Scientist: The target is a DsbA family protein from a Candidatus Helarchaeota archaeon: MQPIKVVIFSDYLCPFCFLANEIVKRIKKKFNLNVIWRPYDLHPVRSMMPPIDSPYIKMAWLNVQRLAKENNIEIKLPSYLSLSRKALETAEFAREYSVFNECHNRIFNAYFLEGKDIENEKTLLEIVKELKLDLEELKQKWKEETYYNAIKNSIRELHSVGITAVPAFFIGNEKQRIMVGVHPQEQLEKVILKAQAEMEY

The starting nanobody, numbered sequentially along its chain, is: QVQLQESGGGLVQPGGSLRLSCAASGDIFSILSMGWYRQSPGKQRELVATINFYGRTYHVYSVKGRFTISRENAKNAWYLQMNSLKPEDTGVYYCHAISNGQPPSWGQGTQVTVSS

Backbone model:
Amino acid sequence: MQPIKVVIFSDYLCPFCFLANEIVKRIKKKFNLNVIWRPYDLHPVRSMMPPIDSPYIKMAWLNVQRLAKENNIEIKLPSYLSLSRKALETAEFAREYSVFNECHNRIFNAYFLEGKDIENEKTLLEIVKELKLDLEELKQKWKEETYYNAIKNSIRELHSVGITAVPAFFIGNEKQRIMVGVHPQEQLEKVILKAQAEMEY
Amino acid sequence: QVQLQESGGGLVQPGGSLRLSCAASGDIFSILSMGWYRQSPGKQRELVATINFYGRTYHVYSVKGRFTISRENAKNAWYLQMNSLKPEDTGVYYCHAISNGQPPSWGQGTQVTVSS
Repeated sequence: MQPIKVVIFSDYLCPFCFLANEIVKRIKKKFNLNVIWRPYDLHPVRSMMPPIDSPYIKMAWLNVQRLAKENNIEIKLPSYLSLSRKALETAEFAREYSVFNECHNRIFNAYFLEGKDIENEKTLLEIVKELKLDLEELKQKWKEETYYNAIKNSIRELHSVGITAVPAFFIGNEKQRIMVGVHPQEQLEKVILKAQAEMEY
Repeated sequence: QVQLQESGGGLVQPGGSLRLSCAASGDIFSILSMGWYRQSPGKQRELVATINFYGRTYHVYSVKGRFTISRENAKNAWYLQMNSLKPEDTGVYYCHAISNGQPPSWGQGTQVTVSS
């Protein structure tokens, strides 16, 4: 039985992507899925980042907490907004060593459960140390901007279909259905079931 | 639900400028990104530009450098500044919102006509 492909564009600064990751982990227990996380840098420039105490961010946080409660997901919303480029690069580094999922989960947990700053190199170095990856190699990859084109191409791909929001799901092996944002788990499962039926006939 | 209302369309000569506005109401806190699409006569609706919640923008190649999408959070309004207009830019322009937990929302459209 061939797994259903699920491509998810995601950014570690995004609490909705954290919720999506938790929901996907549950769905992977119910369905045979090939989940591929793609990097997207929501906010590459600090000067354009909204203040965390703005009314708009506060209302977005309330929506995140409501969705977390509805899905029985623990989240501790940060008191600051981190730039996430190095976190995205660190996950790409882990991908080369076949520990992407472990790194991906640890980065999300560091930011949304442990209150750690994922812009801080020390935080990211501690994560790769736990994964038994070479710290000096990662520092070299950051310095050389090794993953610049991979991240740029991922962003361009999402933009080519007119999407600048994450999480963004592309579901299916031949025909892909697009879902943007956090939706009820049941709705995501219905889309997966449709993709499964189409693959069989 | 999110309701969208476009304004600012009209007739303009080639090389001219026009500013489109999109006002949003309803469940505006669910909006992840806003976009502008256009539909030329006899063609399918196509993307022009998008802007996300954090301010990151994307413009299609044919308008890059001429059009600028922006937003004003205090007014729940989004804009498309269109400069150096060409006859090829003629069409109906639609405001579009992507939201958590909802199908995308569309405005009714505003006509832009570029002709001498």

Colleague: All structures and binding outcomes here are computed by a model, not measured.

Scientist: Does S33T/Y54F bind more tightly than the starting design?

Colleague: Yes, much more tightly by prediction, so it becomes the baseline. In CDR2, Phe54 keeps tyrosine's packing against the target's Leu13, Leu42, His43 and Pro50 and adds Ile57 and Leu81, though a backbone hydrogen bond to His43 goes. Dropping the hydroxyl plausibly suits this greasy pocket. CDR1's Thr33, like serine, only grazes target Thr164 and Ala165, but neither change is isolated.

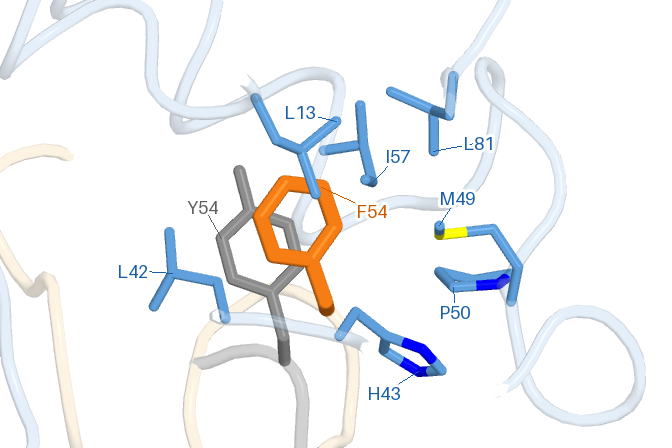
Y54F beside the target's Leu13, Leu42, His43, Ile57 and Leu81, with the old side chain gray, the new orange and target residues blue. Here and below, any dashes link polar atoms that lie close in one sampled model; the text goes by what most predictions agree on, which may be fewer bonds.

Scientist: Would I regret ordering S30V?

Colleague: Probably; predicted binding gets far worse. CDR1's Val30 packs against target Asn63, which serine only brushes. However, binder Phe29 loses its backbone hydrogen bond to Asn63, and binder Phe53 leaves target Phe16. The branched side chain may displace its neighbours.

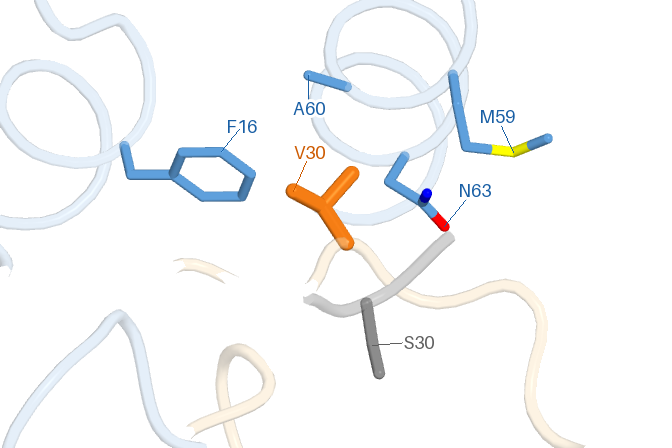
S30V with the target's Phe16, Met59, Ala60 and Asn63.

Scientist: T33S/N100Q/Q102K would impair recognition. True?

Colleague: True, and severely in the model. Ser33 gains a hydrogen bond to target Thr164. In CDR3, Gln100 retains asparagine's contacts with target Phe16, Leu67 and Val182, and position 102 still hardly reaches His183. Elsewhere, binder Phe53 and Phe54 lose target Phe16 and Leu81 respectively, which may matter more.

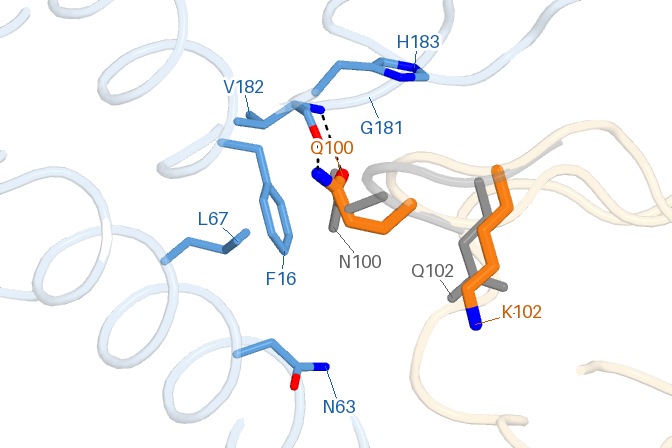
N100Q/Q102K near the target's Phe16, Leu67, Val182 and His183.

Scientist: Does G101S strengthen or weaken the complex?

Colleague: It is predicted to weaken it. CDR3's Ser101 keeps glycine's backbone hydrogen bond with target Val182 and adds another, so the contacts don't explain the loss. Perhaps the loop needs glycine's conformational freedom.

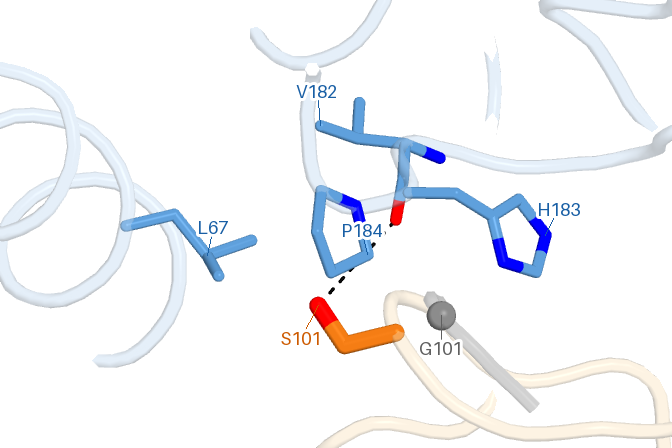
G101S with the target's Leu67, Val182, His183 and Pro184.

Scientist: Does Y58F/G101S bind more tightly than the baseline?

Colleague: No, far less tightly by prediction, with no reliable placement on the target. CDR2's Tyr58 normally rests against target His159 and Thr164. Since G101S alone costs less, the tyrosine hydroxyl may be useful at this polar patch.

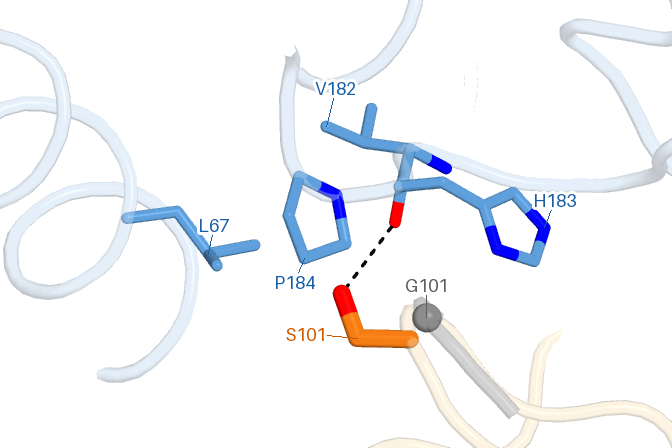
G101S near the target's Val182, His183 and Pro184.

Scientist: Is N100F an order I'd regret?

Colleague: Probably; expected binding drops sharply, and the model cannot settle on an arrangement. Asn100 fits against target Phe16 and Leu67 while hydrogen-bonding to Val182's backbone. A phenyl ring cannot supply that side-chain bond and may be too bulky.

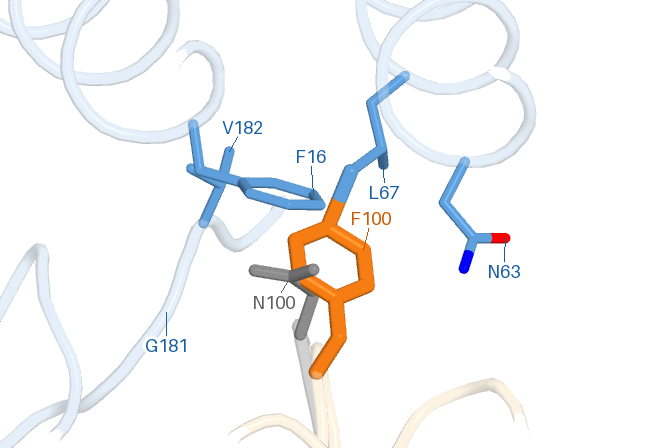
N100F with the target's Phe16, Asn63, Leu67 and Val182.

Scientist: Suppose I say F53I/N100Q impairs recognition. Is that true?

Colleague: Yes, the predicted loss is large. CDR2's Phe53 lies against target Phe16, Ile57 and Ala60, whereas isoleucine makes only glancing contacts. Gln100 keeps the Val182 hydrogen bond but loses Leu67, and binder Gly101 loses its own bond to Val182. Either change could be responsible.

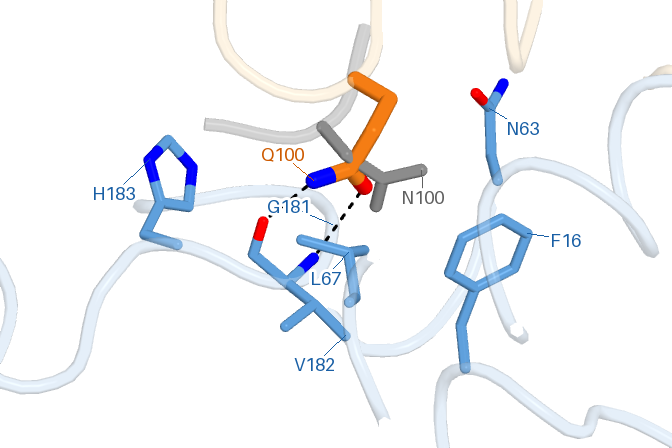
N100Q with the target's Phe16, Leu67, Gly181 and Val182.

Scientist: Does S99E/N100Q make the complex stronger or weaker?

Colleague: Much weaker in the prediction, and the nanobody shifts. CDR3's position 99 goes from skimming target Val180 to skimming Ile178. Gln100 abandons Phe16, Leu67 and Val182 for hydrogen bonds to Val180's backbone and His183. These apparently don't compensate, and the binder's framework also loses its hold on target Gly162.

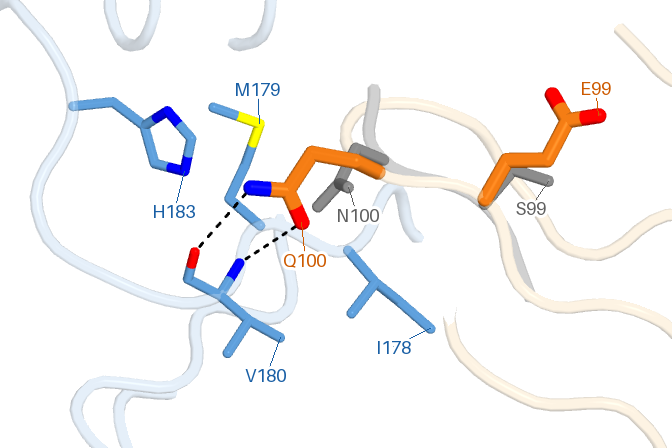
S99E/N100Q near the target's Ile178, Met179, Val180 and His183, with the old binder laid onto the new pose.

Scientist: Does S30L give tighter binding than the baseline?

Colleague: No, predicted binding is far looser. Leu30 only brushes target Asn63 and Arg66. As with valine, binder Phe29 loses its bond to Asn63 and Phe53 leaves target Phe16, suggesting that larger hydrophobic side chains here unsettle the neighbouring contacts.

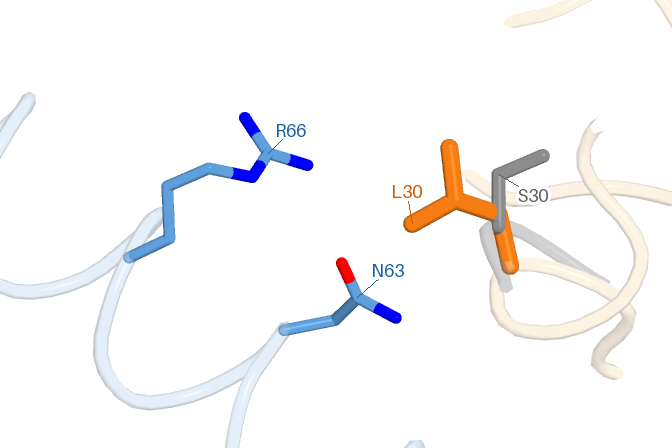
S30L beside the target's Asn63 and Arg66.

Scientist: Would I be sorry to order R56Y/N100D?

Colleague: Probably; computed binding is far worse, with no dependable structure. CDR2's Arg56 normally lies against target His43 and Pro44. Asp100 matches asparagine's size but cannot donate a side-chain hydrogen bond to target Val182, and brings charge near Phe16 and Leu67. That could hurt, though the tyrosine's share is unknown.

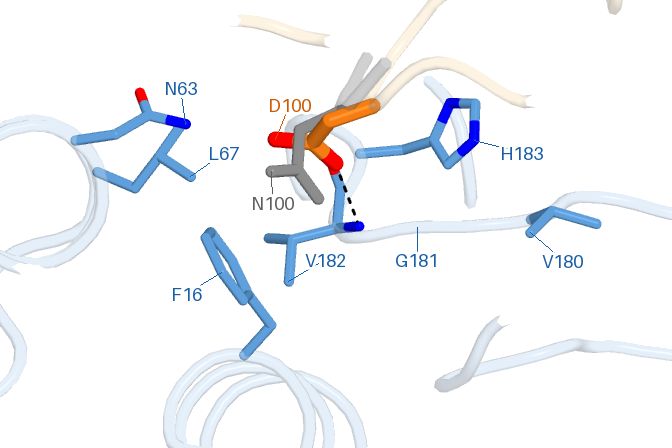
N100D with the target's Phe16, Leu67, Val182 and His183.

Scientist: True or false: S30Y/M34W would impair recognition?

Colleague: True, heavily by prediction, and no convincing complex emerges. Both changes enlarge CDR1, where Ser30 sits near target Asn63 and Met34 contacts target Tyr56. Crowding at either site is plausible.

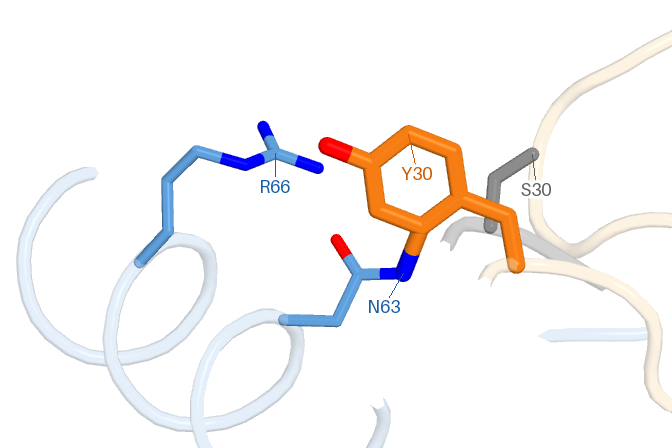
S30Y near the target's Asn63 and Arg66.

Scientist: Does F29L strengthen or weaken the complex?

Colleague: It strengthens the modelled complex and becomes the baseline. Leu29 gives up phenylalanine's packing on target Met59 but keeps the backbone bond to Asn63. Binder Asp27 gains a salt bridge with target Arg66, so a smaller side chain may let CDR1 sit better against this helix.

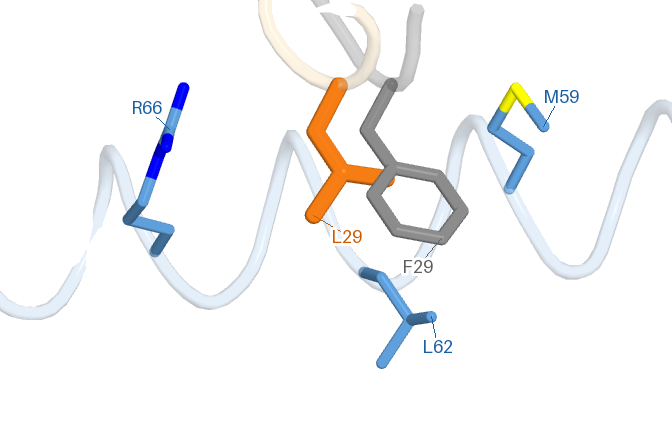
F29L with the target's Met59, Leu62 and Arg66.

Scientist: Does Y58H/N100I bind more tightly than that baseline?

Colleague: No, much less tightly in the prediction, and its placement is uncertain. Histidine offers a smaller ring to target His159 and Thr164, while isoleucine lacks asparagine's amide for bonding to Val182. Their effects cannot be separated.

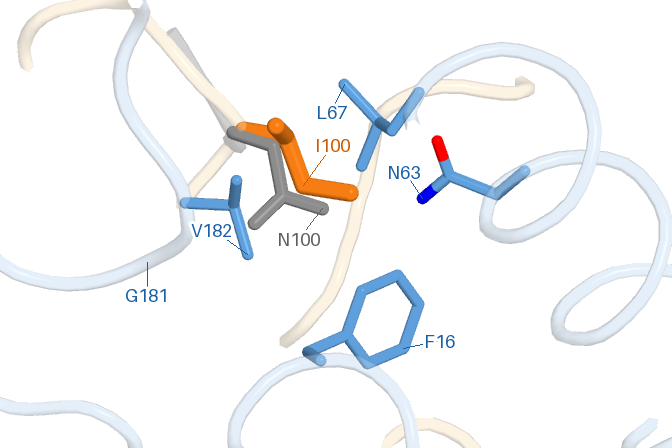
N100I near the target's Phe16, Leu67 and Val182, with the variant laid onto the earlier design's pose.

Scientist: Would I regret T33Y/Y58I?

Colleague: Probably; predicted binding falls steeply. Tyr33 packs on target Ala165, which threonine only grazes, and Ile58 still contacts His159 and Thr164. The contacts leave this loss unexplained.

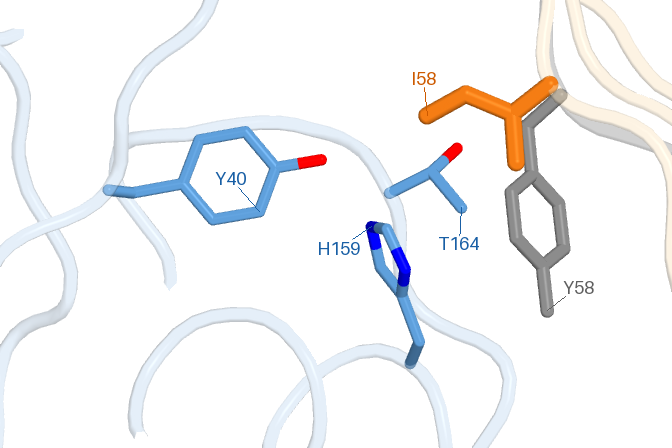
Y58I with the target's Tyr40, His159 and Thr164.

Scientist: L29I/R56F/I98A would impair recognition. True?

Colleague: Not true; recognition is predicted to improve, and all three changes stay. Ile29 keeps the bond to target Asn63 and adds packing on Met59 and Arg66. Phe56 loses arginine's hydrogen bonds to the backbone of target Asp41 and Leu42 but still covers His43 and Pro44, a reasonable surface for a ring. Binder Asn52 now bonds to Leu42. CDR3's Ala98 largely relinquishes isoleucine's contact with target Val180. No single change can take the credit.

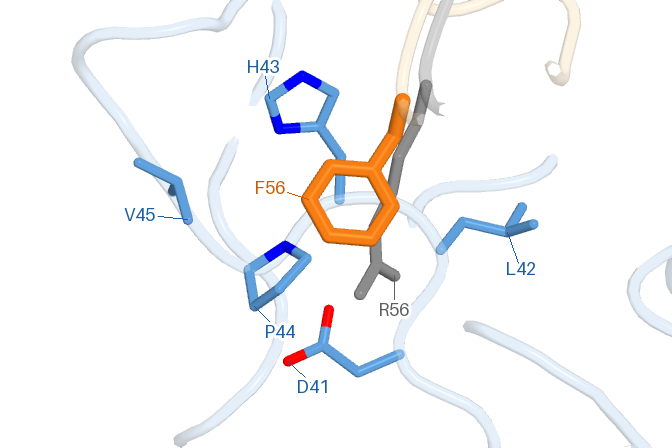
R56F with the target's Asp41, Leu42, His43, Pro44 and Val45.

Scientist: Which design is best overall?

Colleague: That last variant, carrying F29I/S33T/Y54F/R56F/I98A, is predicted to bind far better than the start: QVQLQESGGGLVQPGGSLRLSCAASGDIISILTMGWYRQSPGKQRELVATINFFGFTYHVYSVKGRFTISRENAKNAWYLQMNSLKPEDTGVYYCHAASNGQPPSWGQGTQVTVSS

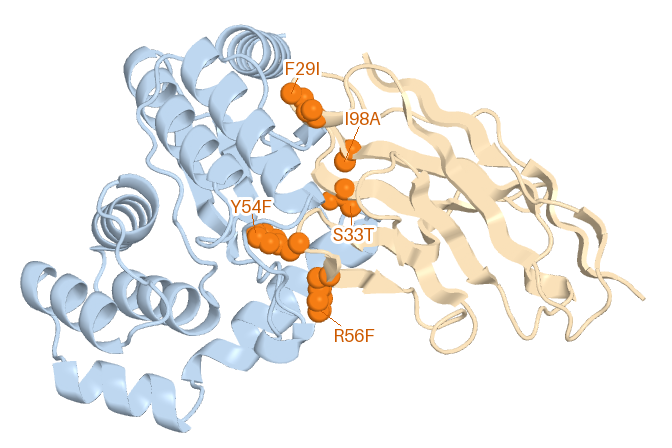
The final complex, with the target pale blue, the binder pale orange and side chains that differ from the start as orange spheres.

Scientist: What does this target want from a binder?

Colleague: The predictions favor an aromatic CDR2: Phe53 against target Phe16, Ile57 and Ala60, Phe54 in the leucine-rich pocket, and Tyr58 against His159 and Thr164. Phenylalanine also fits at binder position 56, though that change never appears alone.

In CDR1, they favor an aliphatic residue at 29 and a small serine at 30, preserving backbone bonds to target Asn63 and Asp27's salt bridge to Arg66. In CDR3, they favor Asn100's compact amide and a glycine at 101, both bonding to target Val182's backbone.

They argue against enlarging binder position 30 or 101. Every variant replacing Tyr58 or Asn100 also fares worse, though most carry other changes. An extra contact alone is no reason to expect tighter binding.